Sequence changes in a minibinder against a Halodesulfovibrio polyketide cyclase family protein

The target is a Halodesulfovibrio protein annotated as "polyketide cyclase / dehydrase and lipid transport", or possibly one domain of it.

Target sequence: MGLLDSLLPEFDAVEYHEITVNKPVESVFDALKCVDFGASKTIATLFKLRGIPSTHLTIQGLVDQGHFSLLGEESPHELVLGLMVNKAPVPIESGEAFATNSVAARMRIGCNYQCSRIDDTTTRLSTETRVAVTGTMSKVFFHCYWLFIKPFSGWIRRIMLRLVKEKAEGMER

Starting binder sequence: RRRRERAERRARRQLEILRRMFPEMDEETYRRAYESVMRAARRGILGGSVLEYPLRAVDFALFAPSAAQ

Folding the sequences together gives this model.
């Protein structure tokens, strides 16, 4: 049972991806925290089309720019990012506030990155995203929306994992 | 319907542009995207640009769904 299970056990959509990295868990977790996802030409191009800056897209950068909140970390195995949305993003005061939905957000998104030991030189890097939607009509609209973006979402997630893999395997450690 | 046929032709052209814009996109991703977009176009529920879908996916993965606001 990981942190994500504790923070968002019930959800309306889930997405899971994984990749094998030929580095120890600690190295992969370090790479995860250092990688800039804007290094992808694909991601950078998509940000450019939106007119959104694609600099500083590290995990900490996403948090500092207010895109996501860091809900928890159990180094070197898991970190969890979260977002609560009504009409616009809503501040997350704590992991407990997120888990209980104390502010009654219409949408909560919890996303983890997890490093699992395969052996001393090999790590399973995985990401799981959970989305919980409040309200019957909102759930229906979200489900339809999700069906349309799902192929693209999976594509972006695989790019993100590949960037971490490449970062880790290019490091001396 | 003629409107739907135009929508399908527009969607195909946009999917071709998308493929050229993102040459790194794997065949499976493109196939699934193509099927999803063309289904929506045939049903008359495809709104706006096909590029909206990968843009929404990036928002979902790296930026809040309503982050432009």
């Amino acid at each position: 049972m990981g942190l994500l299970d504790s923070l968002l056990p019930e959800f309306d959509a889930v997405e899971y991806h994984e990749i094998t990295v030929n580095k120890p868990v600690e190295s992969v977790f370090d790479a995860l925290k250092c990688v800039d996802f804007g290094a992808s030409k694909t991601i950078a191009t998509l940000f450019k089309l939106r007119g959104i800056p694609s600099t500083h897209l590290t995990i900490q950068g996403l948090v500092d720019q207010g895109h996501f909140s860091l809900l928890g970390e159990e180094s070197p195995h898991e970190l969890v990012l979260g977002l609560m949305v009504n009409k616009a993003p809503v501040p997350i005061e704590s992991g407990e506030a997120f888990a209980t939905n104390s502010v009654a957000a219409r949408m909560r998104i919890g996303c983890n990155y997890q490093c699992s030991r395969i052996d001393d030189t090999t790590t399973r890097l995985s990401t799981e995203t959970r989305v919980a939607v409040t309200g019957t009509m909102s759930k229906v609209f979200f489900h339809c929306y999700w069906l349309f973006i799902k192929p693209f979402s999976g594509w972006i997630r695989r790019i993100m994992l590949r960037l971490v893999k490449e970062k880790a395997e290019g490091m001396e450690r | 319907r003629r409107r739907r046929e135009r929508a399908e032709r527009r969607a195909r052209r946009q999917l071709e542009i998308l493929r050229r814009m993102f040459p790194e996109m794997d065949e499976e991703t493109y196939r699934r995207a193509y099927e999803s977009v063309m289904r929506a176009a045939r049903r008359g529920i495809l709104g706006g640009s096909v590029l909206e879908y990968p843009l929404r996916a990036v928002d979902f993965a790296l930026f809040a769904p309503s982050a432009a606001q």

All structures and outcomes below are computational predictions, assessed at the binding interface rather than measured.

1. Met21Leu, in the binder's first helix, leaves computed binding essentially unchanged. The methionine only grazes target Thr45 and Leu49, and the leucine makes no lasting contact, suggesting that little is at stake here. The starting design remains the baseline.

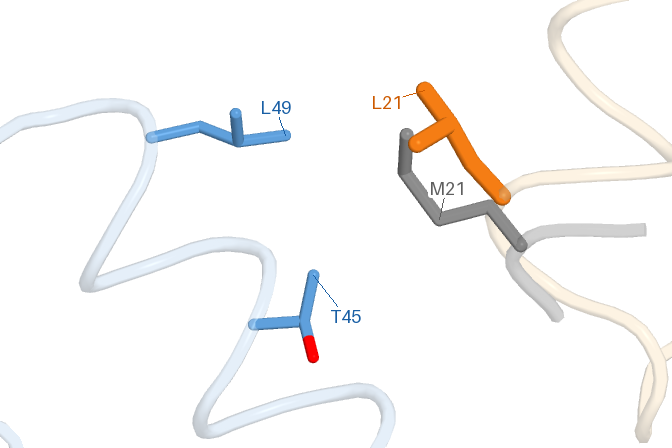
Met21Leu beside target Thr45 and Leu49, with the old side chain in gray, the new one in orange and target residues in blue. These views use one predicted model apiece and draw its polar contacts as dashes; some don't hold up in repeat predictions, and the text doesn't count them.

2. Val58Leu, in the third helix, makes the modelled interaction stronger. Both side chains rest against target Leu46 and Phe47; leucine gives up target Ile156, while binder Met21 settles onto target Leu49. A longer aliphatic group may fit this hydrophobic patch better, though the contacts alone do not explain the gain. This candidate becomes the baseline.

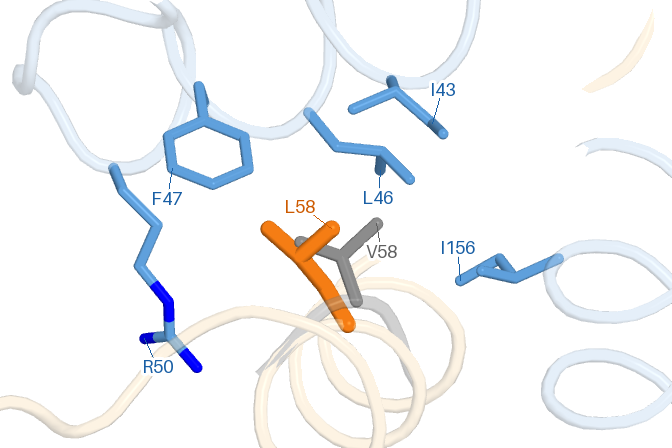
Val58Leu with target Ile43, Leu46, Phe47, Arg50 and Ile156.

3. Ala61Asp, also in the third helix, is disfavored by the calculation. Alanine lies against target Arg157. Aspartate adds a salt bridge to that residue, a hydrogen bond to target Ser153 and contact with Ile156, but approaches the negatively charged target Glu15. Repulsion and the cost of burying a larger, charged group plausibly outweigh the new bonds. Alanine stays.

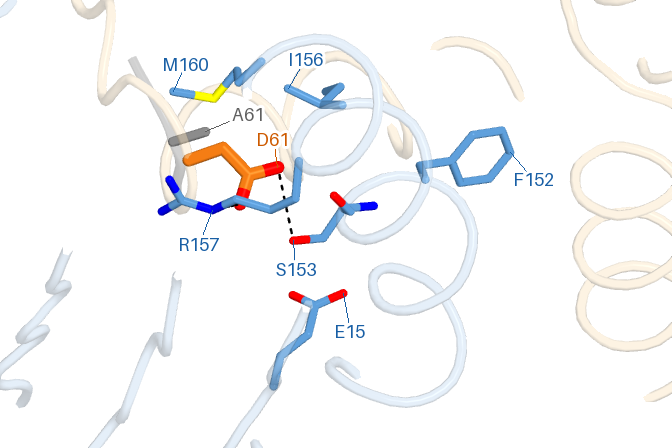
Ala61Asp with target Glu15, Ser153, Ile156 and Arg157.

4. With Tyr53Asn, computed binding goes down sharply. The tyrosine extends from the third helix across target Phe148, Ile149 and Phe152, whereas the small, polar asparagine reaches only Phe152. Binder Ile45 also loses target Phe148. In this background, nothing appears to make up for the lost hydrophobic cover, and the baseline stands.

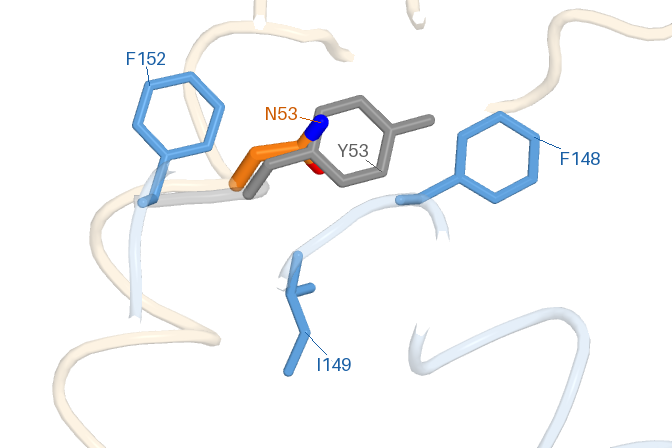
Tyr53Asn with target Phe148, Ile149 and Phe152.

5. Leu18Ile/Phe22Ala/Ala67Thr makes the modelled interaction much weaker and is not kept. Binder position 18 retains target Phe152, and position 67 has no stable contact before or after. The loop residue Phe22, however, spans target Thr42, Thr45, Leu46 and Trp155, of which alanine keeps only Trp155. Losing that ring is the likeliest cause, although the change is not tested alone.

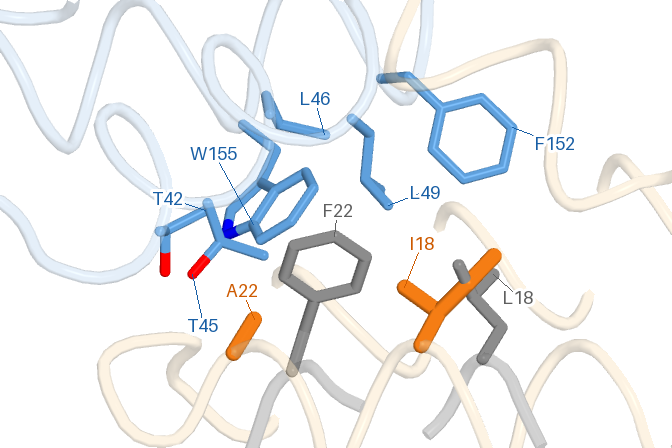
Phe22Ala and Leu18Ile with target Thr42, Thr45, Leu46, Phe152 and Trp155.

6. Phe60Trp lowers computed binding. Phenylalanine in the third helix sits among target Ile109, Val131 and Trp146. Tryptophan keeps these and adds Met107 and Phe142, but the backbone hydrogen bond to target Arg157 disappears. The bulkier ring may displace the helix, so that wider contact comes with a poorer fit. The baseline keeps Phe60.

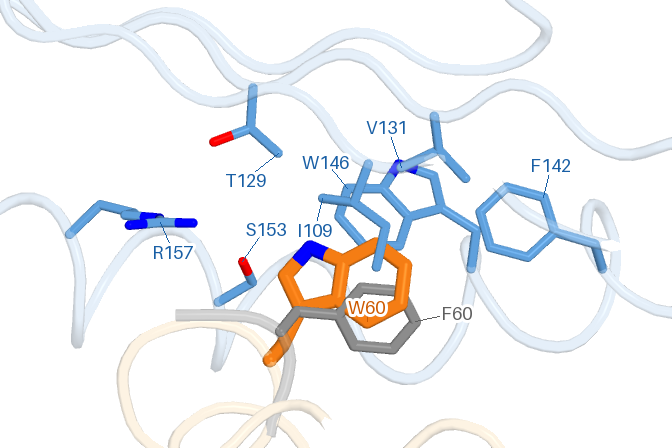
Phe60Trp with target Ile109, Val131, Phe142, Trp146 and Arg157.

7. Glu24Asp/Met25Ser/Phe60Trp is strongly disfavored and is dropped. In the baseline, the loop residue Glu24 hydrogen-bonds to target Thr42, and its neighbor Met25 leans on target Trp155. The candidate cannot be placed reliably on the target, so its contacts are unknown. Shortening both loop side chains may compound the penalty already seen for Phe60Trp.

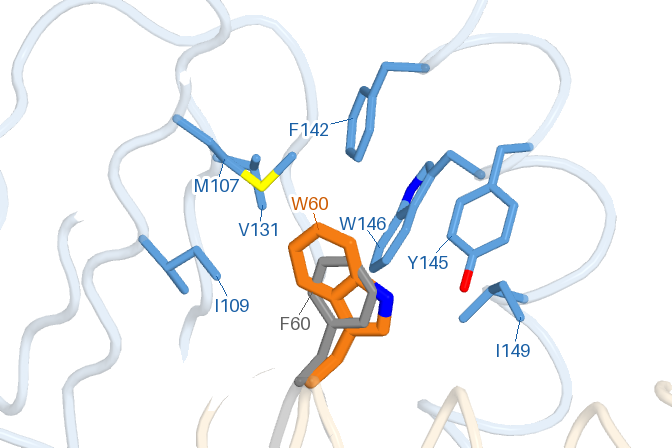
Phe60Trp with target Met107, Ile109, Val131, Phe142 and Trp146.

8. Ala61Asp/Ala67Pro weakens the modelled interaction. The aspartate again bonds to target Ser153 and Arg157 while lying near Glu15. Proline gives the binder's C-terminal loop a contact with target Ile52 that alanine lacks, but this apparently cannot offset the aspartate. Neither change is retained.

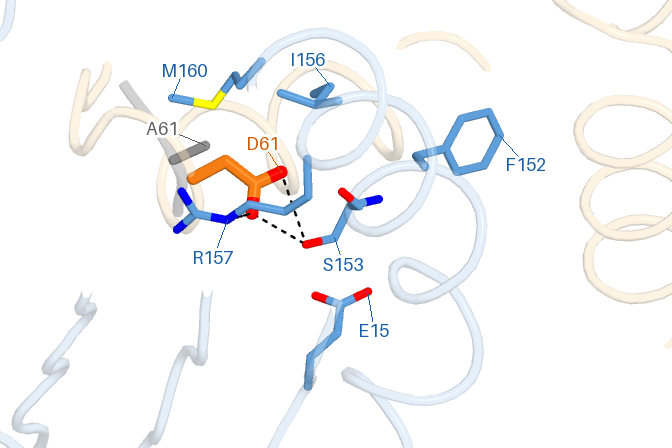
Ala61Asp with target Glu15, Ser153, Arg157 and Met160.

9. For Phe22Leu/Leu55Met, computed binding goes down. Leucine at binder position 22 holds target Thr45, Leu46 and Trp155 but loses Thr42. Methionine at 55, in the third helix, trades target Leu46 for Leu49 and keeps the backbone hydrogen bond to Arg50. Both changes preserve hydrophobicity, which points to shape as the problem, though their effects cannot be separated. The baseline is unchanged.

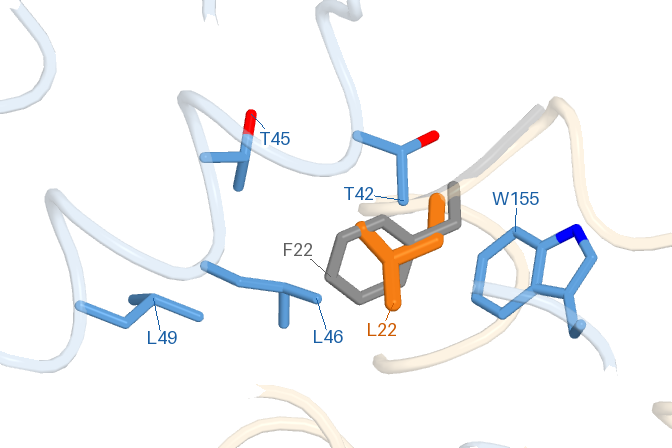
Phe22Leu with target Thr42, Thr45, Leu46, Leu49 and Trp155.

10. Tyr53Asn/Pro54Val/Ala68Phe is favored by the calculation. Asparagine loses target Ile149 but this time touches both Phe148 and Phe152. Valine keeps the proline's contact with target Phe152 and adds Leu46. In the C-terminal loop, where alanine has no steady partner, phenylalanine reaches target strand residues Val85 and Met107. Since Tyr53Asn alone is strongly disfavored, one or both accompanying changes probably compensate through added hydrophobic contact. All three enter the baseline.

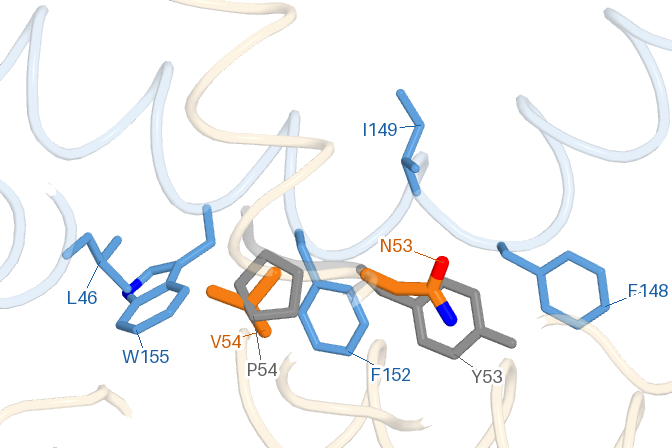
Tyr53Asn and Pro54Val with target Leu46, Phe148, Ile149 and Phe152.

11. With Arg56Phe/Leu58Phe/Phe68Glu, the modelled interaction gets far weaker. In the third helix, position 56 keeps target Tyr145 but loses Ile149, and position 58 keeps target Leu46 and Phe47 but loses Ile156. Glutamate at 68 leaves target Val85 and Met107 and merely brushes Arg50. A charged group is poorly suited to that nonpolar patch, but the new rings may share the blame. The candidate is discarded.

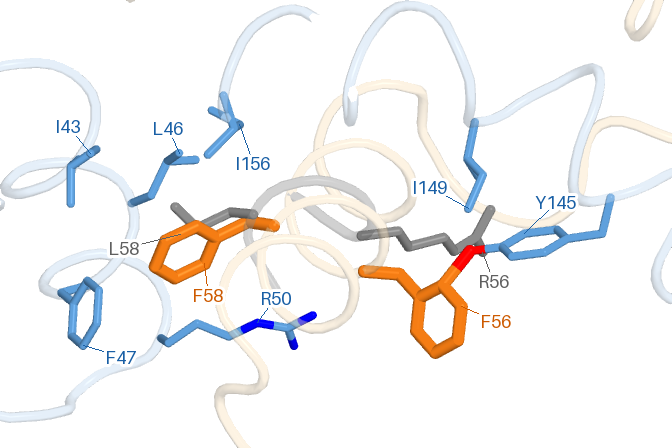
Leu58Phe and Arg56Phe with target Leu46, Phe47, Tyr145, Ile149 and Ile156.

12. Ala64Gly/Ser66Gly, both in the C-terminal loop, raises computed binding. Position 64 goes from skimming target His67 to skimming target His67, Phe68 and Leu83, and position 66 still has no stable contact. Nearby, binder Phe63 shifts its side-chain contact from target His67 to Phe47 and Leu57, and binder Leu58 gains target Ile43. Glycine's backbone freedom may let these neighbors seat better. Both changes carry forward.

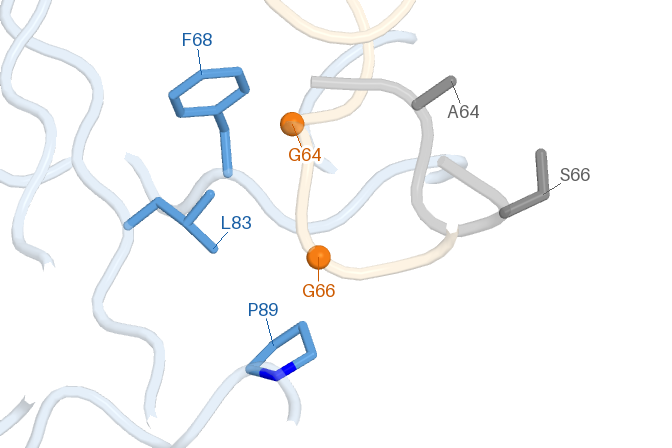
Ala64Gly and Ser66Gly near target Phe68, Leu83 and Pro89, with the old binder laid onto the new pose.

13. Met21Arg/Ala33Ser is roughly neutral in the calculation. The binder nevertheless shifts on the target: position 33, in the second helix, moves from target Phe152 to Val140, and position 21 swaps a marginal contact with target Leu49 for one with His143. Binder Ala7 and Arg10 gain target Phe148, while binder Leu18 and Phe22 lose contacts. Gains and losses may cancel, and the baseline stays as it is.

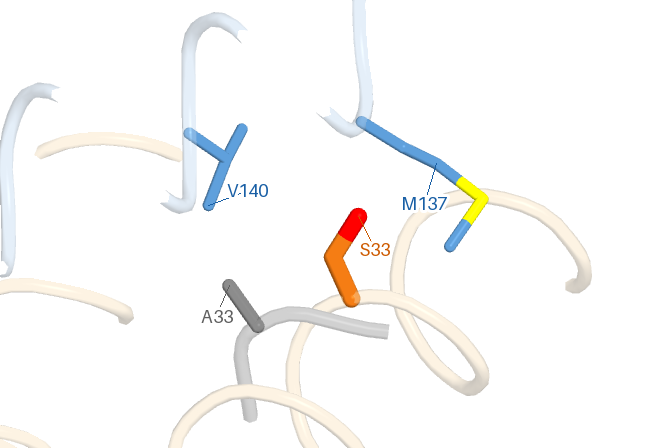
Ala33Ser near target Met137 and Val140, with the old binder laid onto the new pose.

14. Leu18Phe/Val50Met/Ala61Val sends computed binding down and is not adopted. Binder positions 18 and 50 still meet target Phe152. Valine at 61 spreads from target Ile156 to Ser153, Arg157 and Met160, but its backbone hydrogen bond to Arg157 is lost, as is the one from binder Leu55 to target Arg50. Crowding at 61 would also fit the aspartate result, though the other enlarged side chains may contribute.

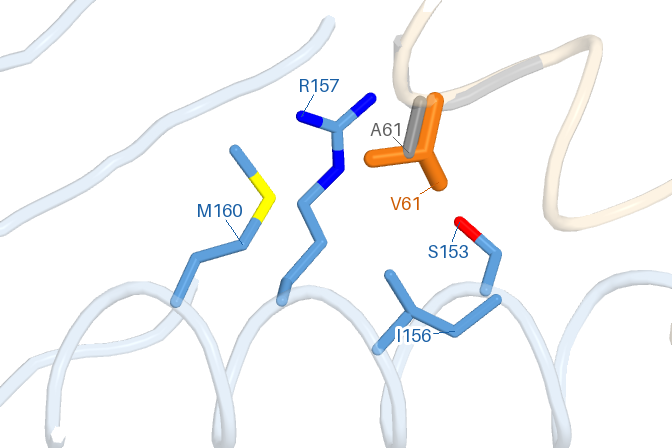
Ala61Val with target Ser153, Ile156, Arg157 and Met160.

15. Val37Tyr/Arg56Ala/Phe63Thr strengthens the modelled interaction. Tyrosine reaches from the second helix to target Phe148, where valine has no steady contact. Arginine at 56 rests on target Ile149, which alanine only grazes. Threonine at 63 keeps target Phe47 and the backbone hydrogen bond with His67, but gives up Leu57, Gln65 and Gly66. Elsewhere, binder Asp26 gains a salt bridge to target Arg158, while binder Phe22 loses much of its contact. The new aromatic pairing may help, but no change is isolated. All three are kept.

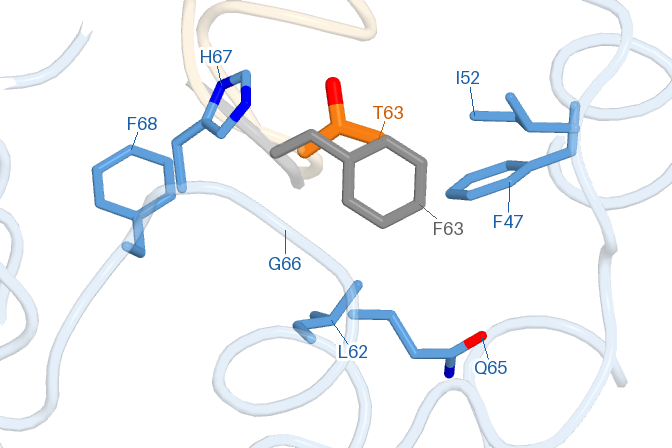
Phe63Thr with target Phe47, Gln65, Gly66 and His67.

This last candidate is the best overall, with predicted binding far above that of the starting design. It carries Val37Tyr/Tyr53Asn/Pro54Val/Arg56Ala/Val58Leu/Phe63Thr/Ala64Gly/Ser66Gly/Ala68Phe.

Final binder sequence: RRRRERAERRARRQLEILRRMFPEMDEETYRRAYESYMRAARRGILGGSVLENVLAALDFALTGPGAFQ

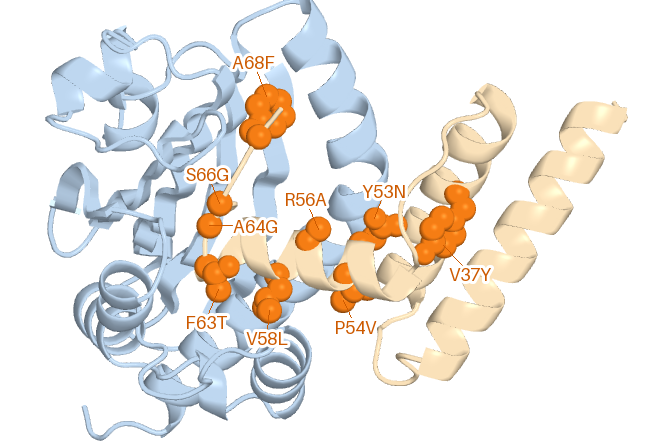
The whole final complex, with the target in pale blue, the binder in pale orange and side chains that differ from the start as orange spheres.

The predictions favor a largely hydrophobic interface built on the binder's third helix. Binder Leu58 and Leu62 supply aliphatic side chains around target Phe47 and Ile156, binder Phe60 fits a ring among target Ile109, Val131 and Trp146, and position 61 stays small. Target Phe148 and Phe152 are covered by binder residues including Tyr37, Leu18 and Val54. The favored C-terminal loop has glycines at 64 and 66 and a phenylalanine at 68 against target Val85 and Met107. Acidic binder residues complement the target's arginines, with Asp59 at Arg50, and Asp26 and Glu28 at Arg158.

The predictions disfavor aspartate at binder position 61, tryptophan at 60, and replacing Tyr53 with asparagine without compensating changes. Less certainly, because the evidence comes from combined changes, they also disfavor shrinking binder Phe22 or placing an acid at 68. Extra contacts alone do not ensure better computed binding, particularly when the added bulk comes with the loss of a backbone hydrogen bond.